A binder for this site on the ASCH domain-containing protein from Vagococcus had to satisfy two kinds of chemistry at once. The site's helices presented nonpolar side chains among charged ones, while the adjoining loops offered mostly polar side chains and backbone. Covering such a surface means shielding its hydrocarbon from water while supplying partners for the polar groups buried along with it.

Target sequence: MIIQFGGTHEEQTELANLVKIGEKTATSSLVEIQQEEDLTQIGDIWEIHDGKNHFICFVEVENVVFKKFSEVDEEFALLEGDGSLKNWTQIHHSYYSFLLEKIGKQLSSETFLECVYFKKTDKKG

Starting antibody Fv: VH: QVQLVQSGAEVKKPGASVKVSCKAFGYTFTRYVIHWVRQAPGQGLEWVGWINNDSGKTNYAQKFQGRVTMTRDTSISTAYMELSRLRSDDTAVYYCARYRVTIIGSDIWGQGTMVTVSS VL: DIQMTQSPSSVSASVGDRVTIACRASESVDEYLNWYQQRPGKAPQLLIYAANNLESGVPSRFSGSGSGTDFTLTINSLQPEDFATYYCQQDFSVRVTFGGGTKLEIK

Predicted complex (target, then binder):
């Protein structure tokens, strides 16, 4: 499965490079916009691509946890590569509000996220 | 199989209203947004608006504000677009389209409904 | 609303040619730009989403590029089935807009 992270193509490239160097080992996404067939499973192999859709590396999904937006903590924010919970919250509040507005919904403290933990792997998907 | 099936062609006089239906098959209707797009003969695509099938919230193109109403009936997985005070330049094929869960483009389109407005 | 301008309005080309179609937004739409193909008498079909992602089942001769305000659809080695009208569409805004279309005709 090919993965490009959220944001601009430049931001996608930055996030993909953080995965490559081991500084990003988690990501979150909105449950409300997922289809049932898009559910992440432990052991899944993801192809990480940059903002120009170039291959960067493979990762293997180690864990999947569903959290409310308000339940995200500092540990997860650091694993996403955002440097702090404050920074994570500011970025994701803006980004998730943007996505939800396009479908006529609003972000709240109760909004569910799929939180995926992964590690870089030499396994090919 | 995933598809959208629209109601049949309509012929209307100026000043009348038309209500086009769009029935969804093969997927969970309330997890998606339906966009309405029209195309006058020989012309390009023109966005009319969207409806969130879950909440019923709508957003309309400025041009249609005050003349268009989009609704849905979740019990029969059907979206509707009603256009009032019809003019001859409303003559077009009206499409419904499913907006993808990833909020990127319309991946499934209905077959279109021809609406002809003539005196 | 965000205005989308396509150029050219029509292109005459031969099978095997490389064709490039441009789309310009009146303000930045980041990467939220989609491309559709419409064959005569048919509903549009999604080709490319988020500027550079090929929709499933779309041939690799199609590619998209760009971000912000300037976007390009490229068809390498044009095939007979590619003669159609192509539309760009931004979905950065809650109010979606389409480009005026580019008709690709056989030379």

All structures and outcomes were computed rather than measured, so every statement about binding is a prediction from a modeled interface. Antibody residues are labeled heavy or light and numbered sequentially along each chain. Each candidate was compared with the parent sequence, the best design up to that point.

The first candidate carried heavy N52S, at a CDR-H2 asparagine that hydrogen-bonded to the backbone of target Ile103. Predicted binding was essentially unchanged, and the parent sequence was kept. Serine made the same bond, which suggested that either small polar side chain could do this job.

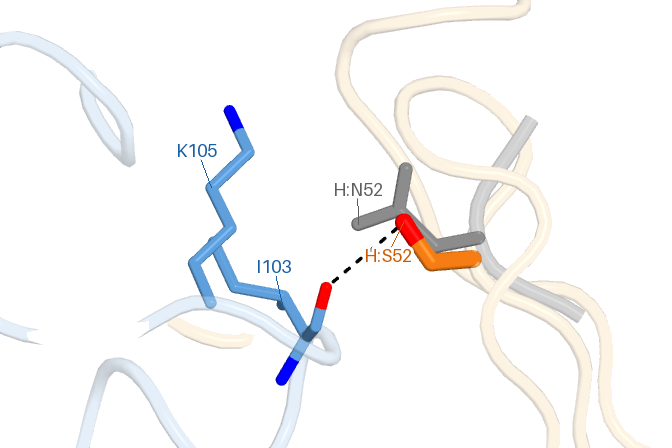
Heavy N52S beside target Ile103 and Lys105, with the old side chain in gray, the new one in orange and target residues in blue. Throughout, dashed lines are the polar contacts of just the one model drawn; the text goes by what most predictions agree on, which may be fewer bonds.

The second candidate combined heavy R31Q in CDR-H1 with light N52Q in CDR-L2. The original residues bonded to the target backbone at Gln34 and Gly51, respectively. Predicted affinity decreased. Light Gln52 kept its bond and also reached target His9, but heavy Gln31 only grazed the surface. Losing the arginine's bond may have outweighed the gains, although neither replacement was tested alone.

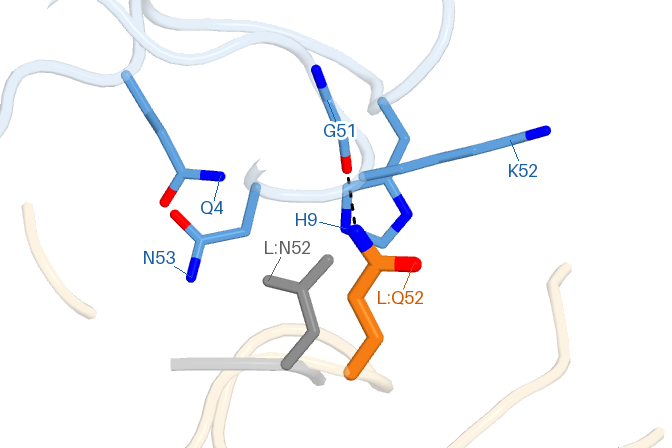
Light N52Q with target Gln4, His9 and Gly51.

Heavy W50S replaced a CDR-H2 tryptophan that lay against target Lys102, Ile103 and Gly104. The replacement was computed to be strongly unfavorable, and the complex could no longer be modeled reliably. The broad indole ring probably supplied a nonpolar seat for the end of this target helix, which serine was too small to provide.

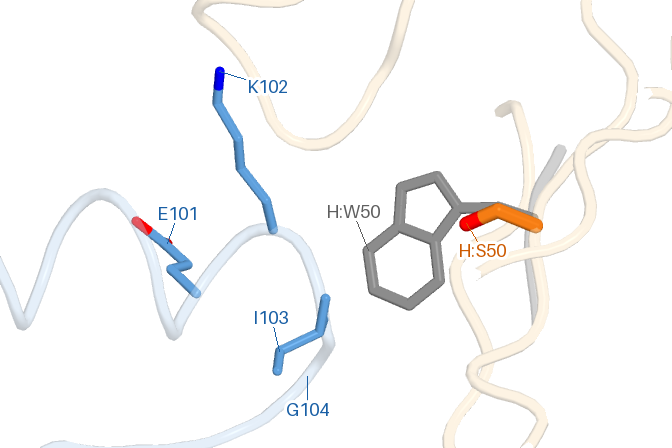
Heavy W50S with target Lys102, Ile103 and Gly104.

The next candidate paired heavy W50T, at the same tryptophan, with light F92M, at a CDR-L3 phenylalanine resting on target Phe98. Predicted binding was weaker. Methionine maintained the contact with target Phe98, whereas threonine made no lasting contact. Given the serine result, loss of the indole was the likelier cause.

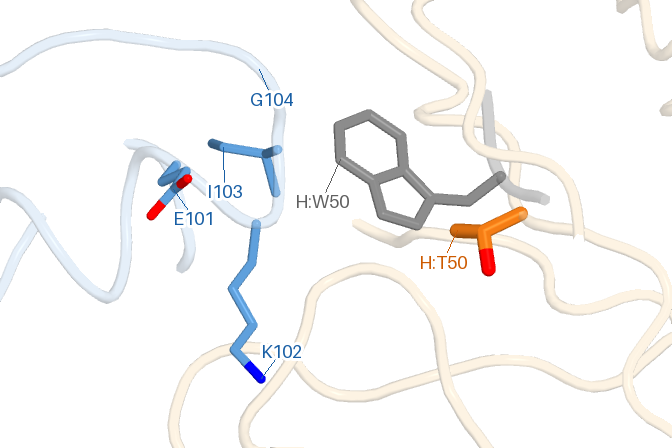
Heavy W50T beside target residues Glu101 to Gly104.

Heavy W50K was then combined with heavy V101W, altering both that tryptophan and a CDR-H3 valine in contact with target Ile33. Predicted affinity decreased sharply. No dependable bound arrangement emerged, so contacts could not apportion the effect. The result was consistent with a need for heavy Trp50, though added bulk in CDR-H3 may also have contributed.

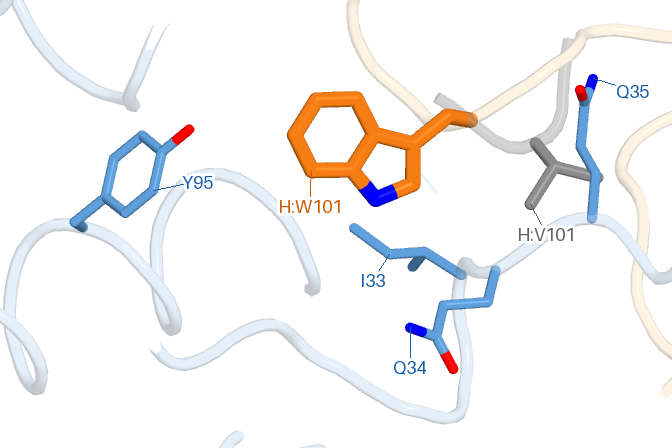
Heavy V101W with target Ile33, Gln34, Gln35 and Tyr95.

In CDR-L1, light D30E and light E31P were introduced together. The aspartate had no persistent target contact, and the glutamate lay against target Thr8 and His9. Predicted binding was stronger, and this candidate became the parent sequence. Light Glu30 rested against target His9 and hydrogen-bonded to both its side chain and its backbone, while light Pro31 only brushed the target. Light Asn52 also gained bonds to target Gln4 and Asn53. Glutamate's extra methylene plausibly supplied the reach that aspartate lacked, and proline may have stiffened the loop, but their contributions were not separated.

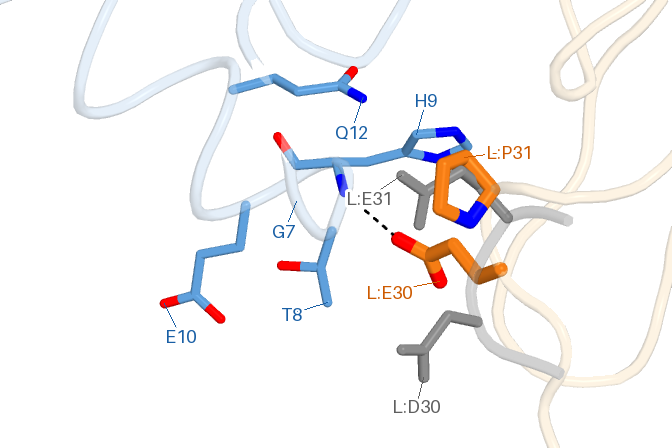
Light D30E and E31P with target Gly7, Thr8, His9 and Gln12.

The seventh candidate carried heavy R31A, heavy Y32Q and light E30H. In the parent sequence, these residues hydrogen-bonded to the backbone of target Gln34, to target Gln35 and to target His9, respectively. The combination was computed to be highly unfavorable. Both new heavy residues made only marginal contact. Light His30 lay against target Thr8 and His9 without bonding to them, and the backbone of light Gly66 also lost a bond to target His9. Removing hydrogen bonds in two regions at once probably explained the size of the loss.

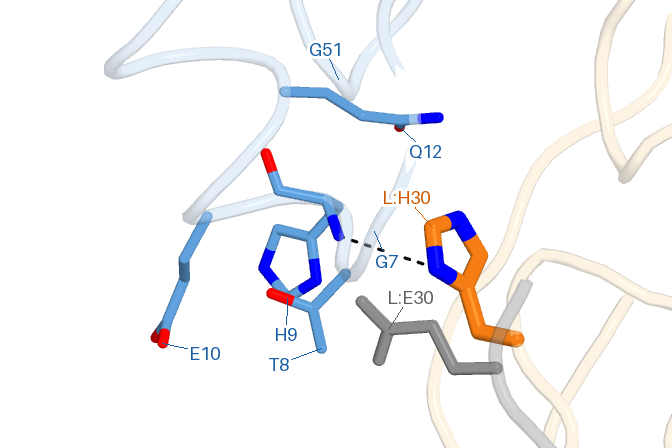
Light E30H with target Thr8, His9 and Glu10.

Heavy S55N altered a CDR-H2 serine that had no regular partner on the target. Predicted affinity increased, and the replacement was carried forward. Asparagine formed a hydrogen bond to the backbone of target Gly104, so its longer side chain appeared to span a gap that serine could not.

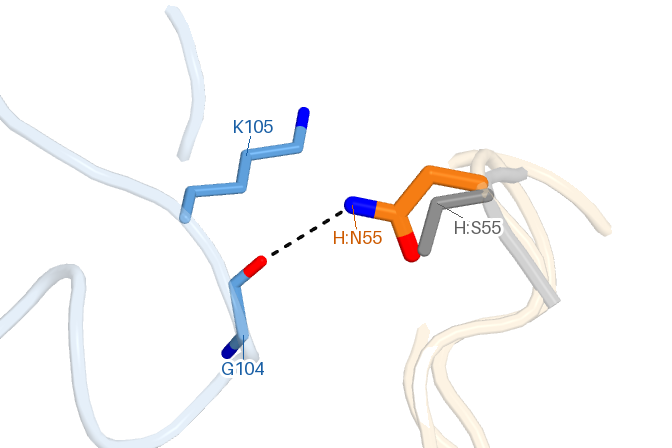
Heavy S55N with target Gly104 and Lys105.

Three leucines were introduced next, as heavy I103L, heavy I104L and light V94L. Heavy Ile103 had no stable target contact, heavy Ile104 grazed target Lys102, and light Val94 touched target Glu101 and Lys102. The candidate showed weaker predicted binding. Light Leu94 kept the valine's partners, but neither heavy leucine engaged the target. Heavy Val33 lost contact with target Ile103, and heavy Trp50 and Asn55 lost their contacts with target Gly104. Altered branching in CDR-H3 may have shifted the fit more than new hydrogen bonds elsewhere could offset.

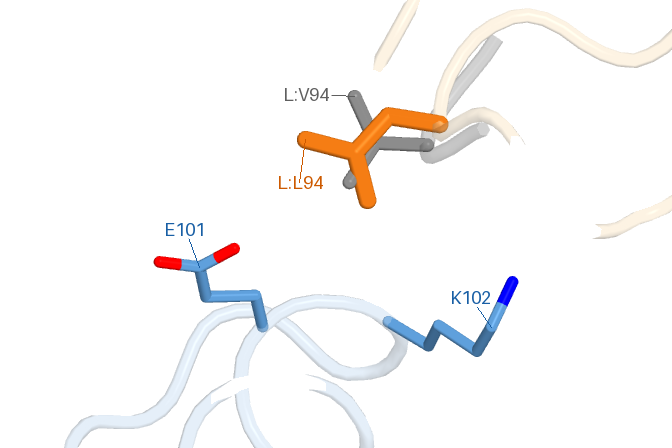
Light V94L with target Glu101 and Lys102.

The tenth candidate combined heavy G105A, light F92L and light V94L. The glycine had no sustained target contact, the phenylalanine touched target Phe98, and the valine touched target Glu101 and Lys102. This set was computed to be favorable and entered the parent sequence. Both leucines preserved the earlier contacts, and the backbone of light Leu92 bonded to target Lys102. Heavy Ala105 did not itself engage the target, yet heavy Ile104 now met target Phe98 and Leu99, and heavy Val101 reached target Lys102. Closer packing along the helix apparently outweighed the loss of a salt bridge from heavy Asp54 and hydrogen bonds from heavy Asn55 and Thr102. No single replacement could be credited, and light V94L had also appeared in the preceding candidate.

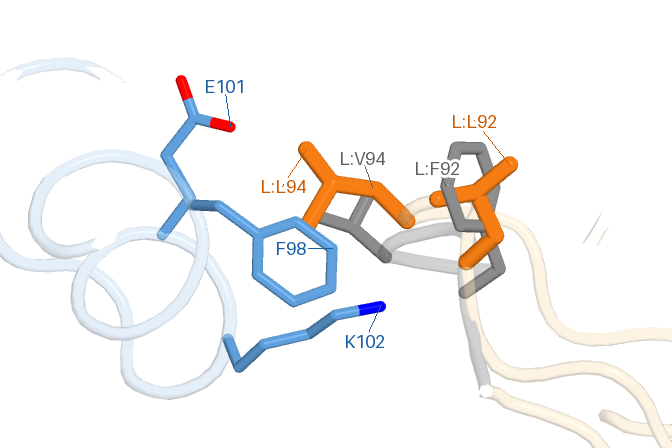
Light F92L and V94L with target Phe98, Glu101 and Lys102.

Heavy Y32S, heavy V33F and light P31Y changed residues that contacted target Gln35, Ile103 and Gly7, respectively. Predicted binding was much weaker. Both new aromatic rings found additional contacts, but heavy Ser32 scarcely reached target Gln35, and heavy Trp50 lost its hold on target Lys102, Ile103 and Gly104. One interpretation was that heavy Phe33, now against target Lys102 and Ile103, had crowded out the tryptophan.

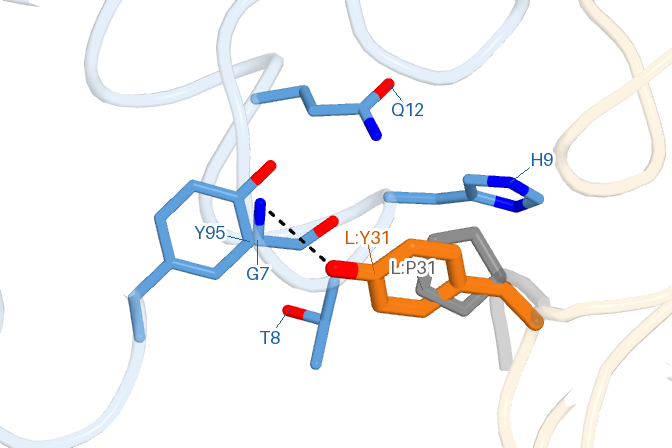
Light P31Y with target Gly7, Thr8 and His9.

Another candidate paired heavy Y32F with light P31A, at the tyrosine touching target Gln35 and the proline touching target Gly7. A decrease in predicted affinity followed. Phenylalanine retained the tyrosine's contact. Alanine met target His9 instead of Gly7, and neighboring light Glu30 lost its hydrogen bonds to that histidine. This suggested that proline helped position the glutamate, although a cost from removing the tyrosine hydroxyl could not be excluded.

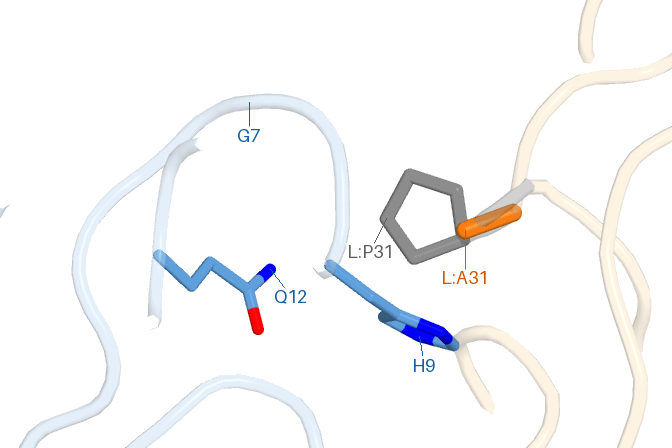
Light P31A with target Gly7, His9 and Gln12.

Heavy R100I was tested with light D91S. The arginine had no consistent target contact, whereas the aspartate held target Lys102 through a salt bridge and a backbone hydrogen bond. The pair was computed to be unfavorable. Serine kept only the backbone bond, and isoleucine skimmed target Gln35. Depriving the lysine of its countercharge was the most direct explanation, though that effect was not isolated.

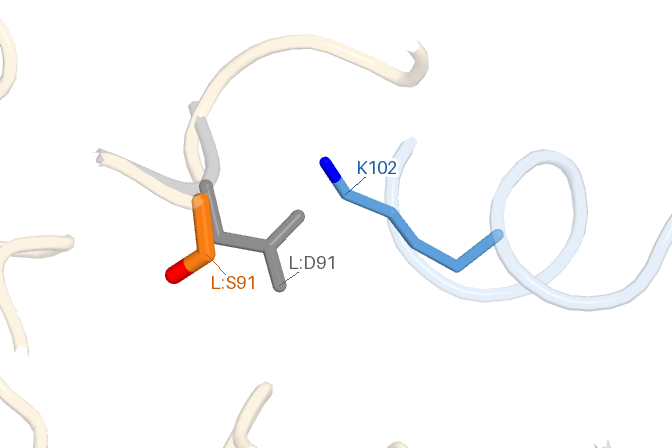
Light D91S with target Lys102.

Heavy R100K replaced the same unengaged CDR-H3 arginine on its own. Predicted affinity stayed about level, and the replacement was not retained. Lysine formed a salt bridge with target Glu37, but its attraction may merely have repaid the cost of drawing both charges away from water.

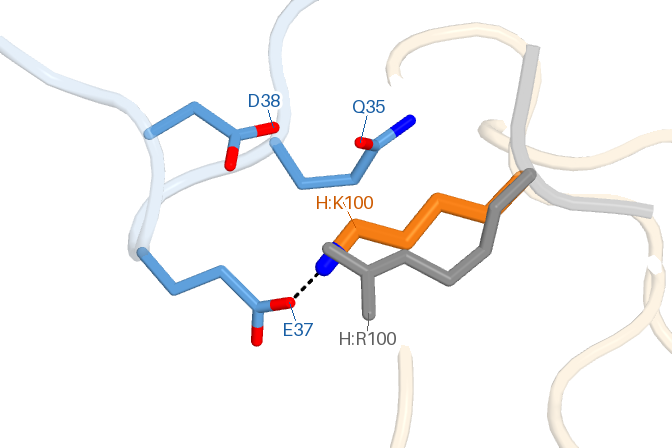
Heavy R100K with target Gln35, Glu37 and Asp38.

The fifteenth candidate carried heavy N55T, heavy V101W and light E30M. By this stage the asparagine only brushed target residues Ile103 to Lys105. The valine sat among target Ile33, Leu99, Lys102 and Ile103, and the glutamate touched target Thr8 and bonded to target His9. Predicted binding became far weaker. Threonine remained peripheral, and tryptophan reached further nonpolar residues, target Leu30 and Leu100. However, methionine touched target His9 without the glutamate's bonds, light Gly66 lost its bond to that histidine, and light Leu92 left target Phe98. The added nonpolar contact seemed unable to compensate, and the large ring may itself have disturbed the fit.

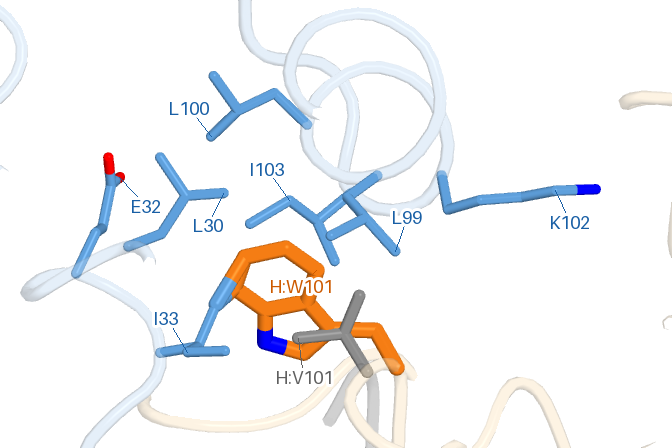
Heavy V101W with target Leu30, Ile33, Leu99, Leu100 and Ile103.

Heavy N52Y, light N52Y and light L92D were introduced together. Heavy Asn52 bonded to the backbone of target Ile103, and light Asn52 to target Gln4, Gly51 and Asn53. Light Leu92 touched target Phe98 and bonded through its backbone to target Lys102. For this set, predicted affinity decreased. The heavy tyrosine lay against target Ile103 and the light one against target His9 and Lys52, but neither kept the hydrogen bonds. Aspartate made only slight contact with target Phe98 and Lys102. Both the lost bonds and a charge placed beside a nonpolar ring probably contributed.

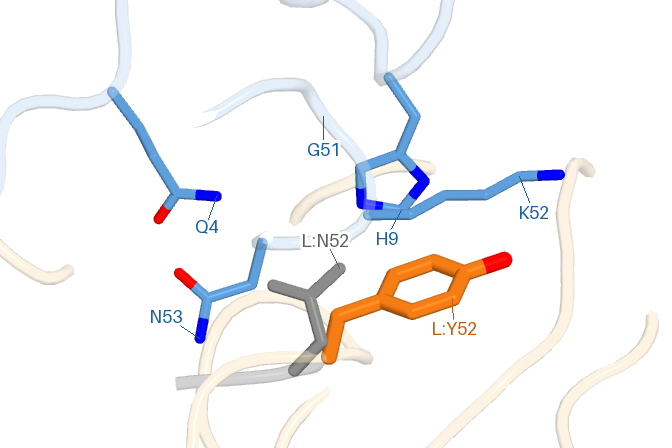
Light N52Y with target Gln4, His9, Gly51, Lys52 and Asn53.

The best design overall was the tenth candidate, which carried heavy S55N and G105A together with light D30E, E31P, F92L and V94L. Its predicted binding was much stronger than that of the starting antibody, and its interface was modeled with confidence.

Final sequence: VH: QVQLVQSGAEVKKPGASVKVSCKAFGYTFTRYVIHWVRQAPGQGLEWVGWINNDNGKTNYAQKFQGRVTMTRDTSISTAYMELSRLRSDDTAVYYCARYRVTIIASDIWGQGTMVTVSS VL: DIQMTQSPSSVSASVGDRVTIACRASESVEPYLNWYQQRPGKAPQLLIYAANNLESGVPSRFSGSGSGTDFTLTINSLQPEDFATYYCQQDLSLRVTFGGGTKLEIK

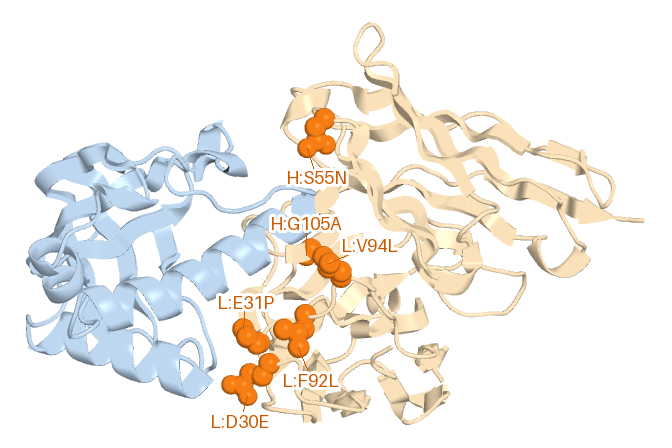
The final complex, with the target in pale blue, the antibody in pale orange and side chains that differ from the start as orange spheres.

Taken together, the predictions favored a fitted nonpolar surface against the target helix bearing Phe98, Leu99 and Ile103. The clearest requirement was the large aromatic ring of heavy Trp50, since every candidate that removed or displaced it had weaker predicted binding. Medium-sized aliphatic residues, namely heavy Val33, Val101 and Ile104 and light Leu92 and Leu94, completed this surface with light Tyr32, while acidic light Asp91 paired with target Lys102.

Around that core, the predictions favored polar side chains of the right reach. Light Glu30, with light Pro31 beside it, bonded to target His9, and both heavy and light Asn52 bonded to the target backbone. Heavy Arg31 and Tyr32 met target Gln34 and Gln35. Heavy Asn55 was favorable when introduced, although its bond did not persist, and serine at heavy position 52 and lysine at heavy position 100 were tolerated. Most other preferences rested on combined replacements and were less certain. Within that limit, the predictions favored avoiding smaller residues at heavy position 50, bulky rings at heavy positions 33 and 101, loss of the acidic groups at light positions 30 and 91, and the exchange of established hydrogen bonds for extra nonpolar contact.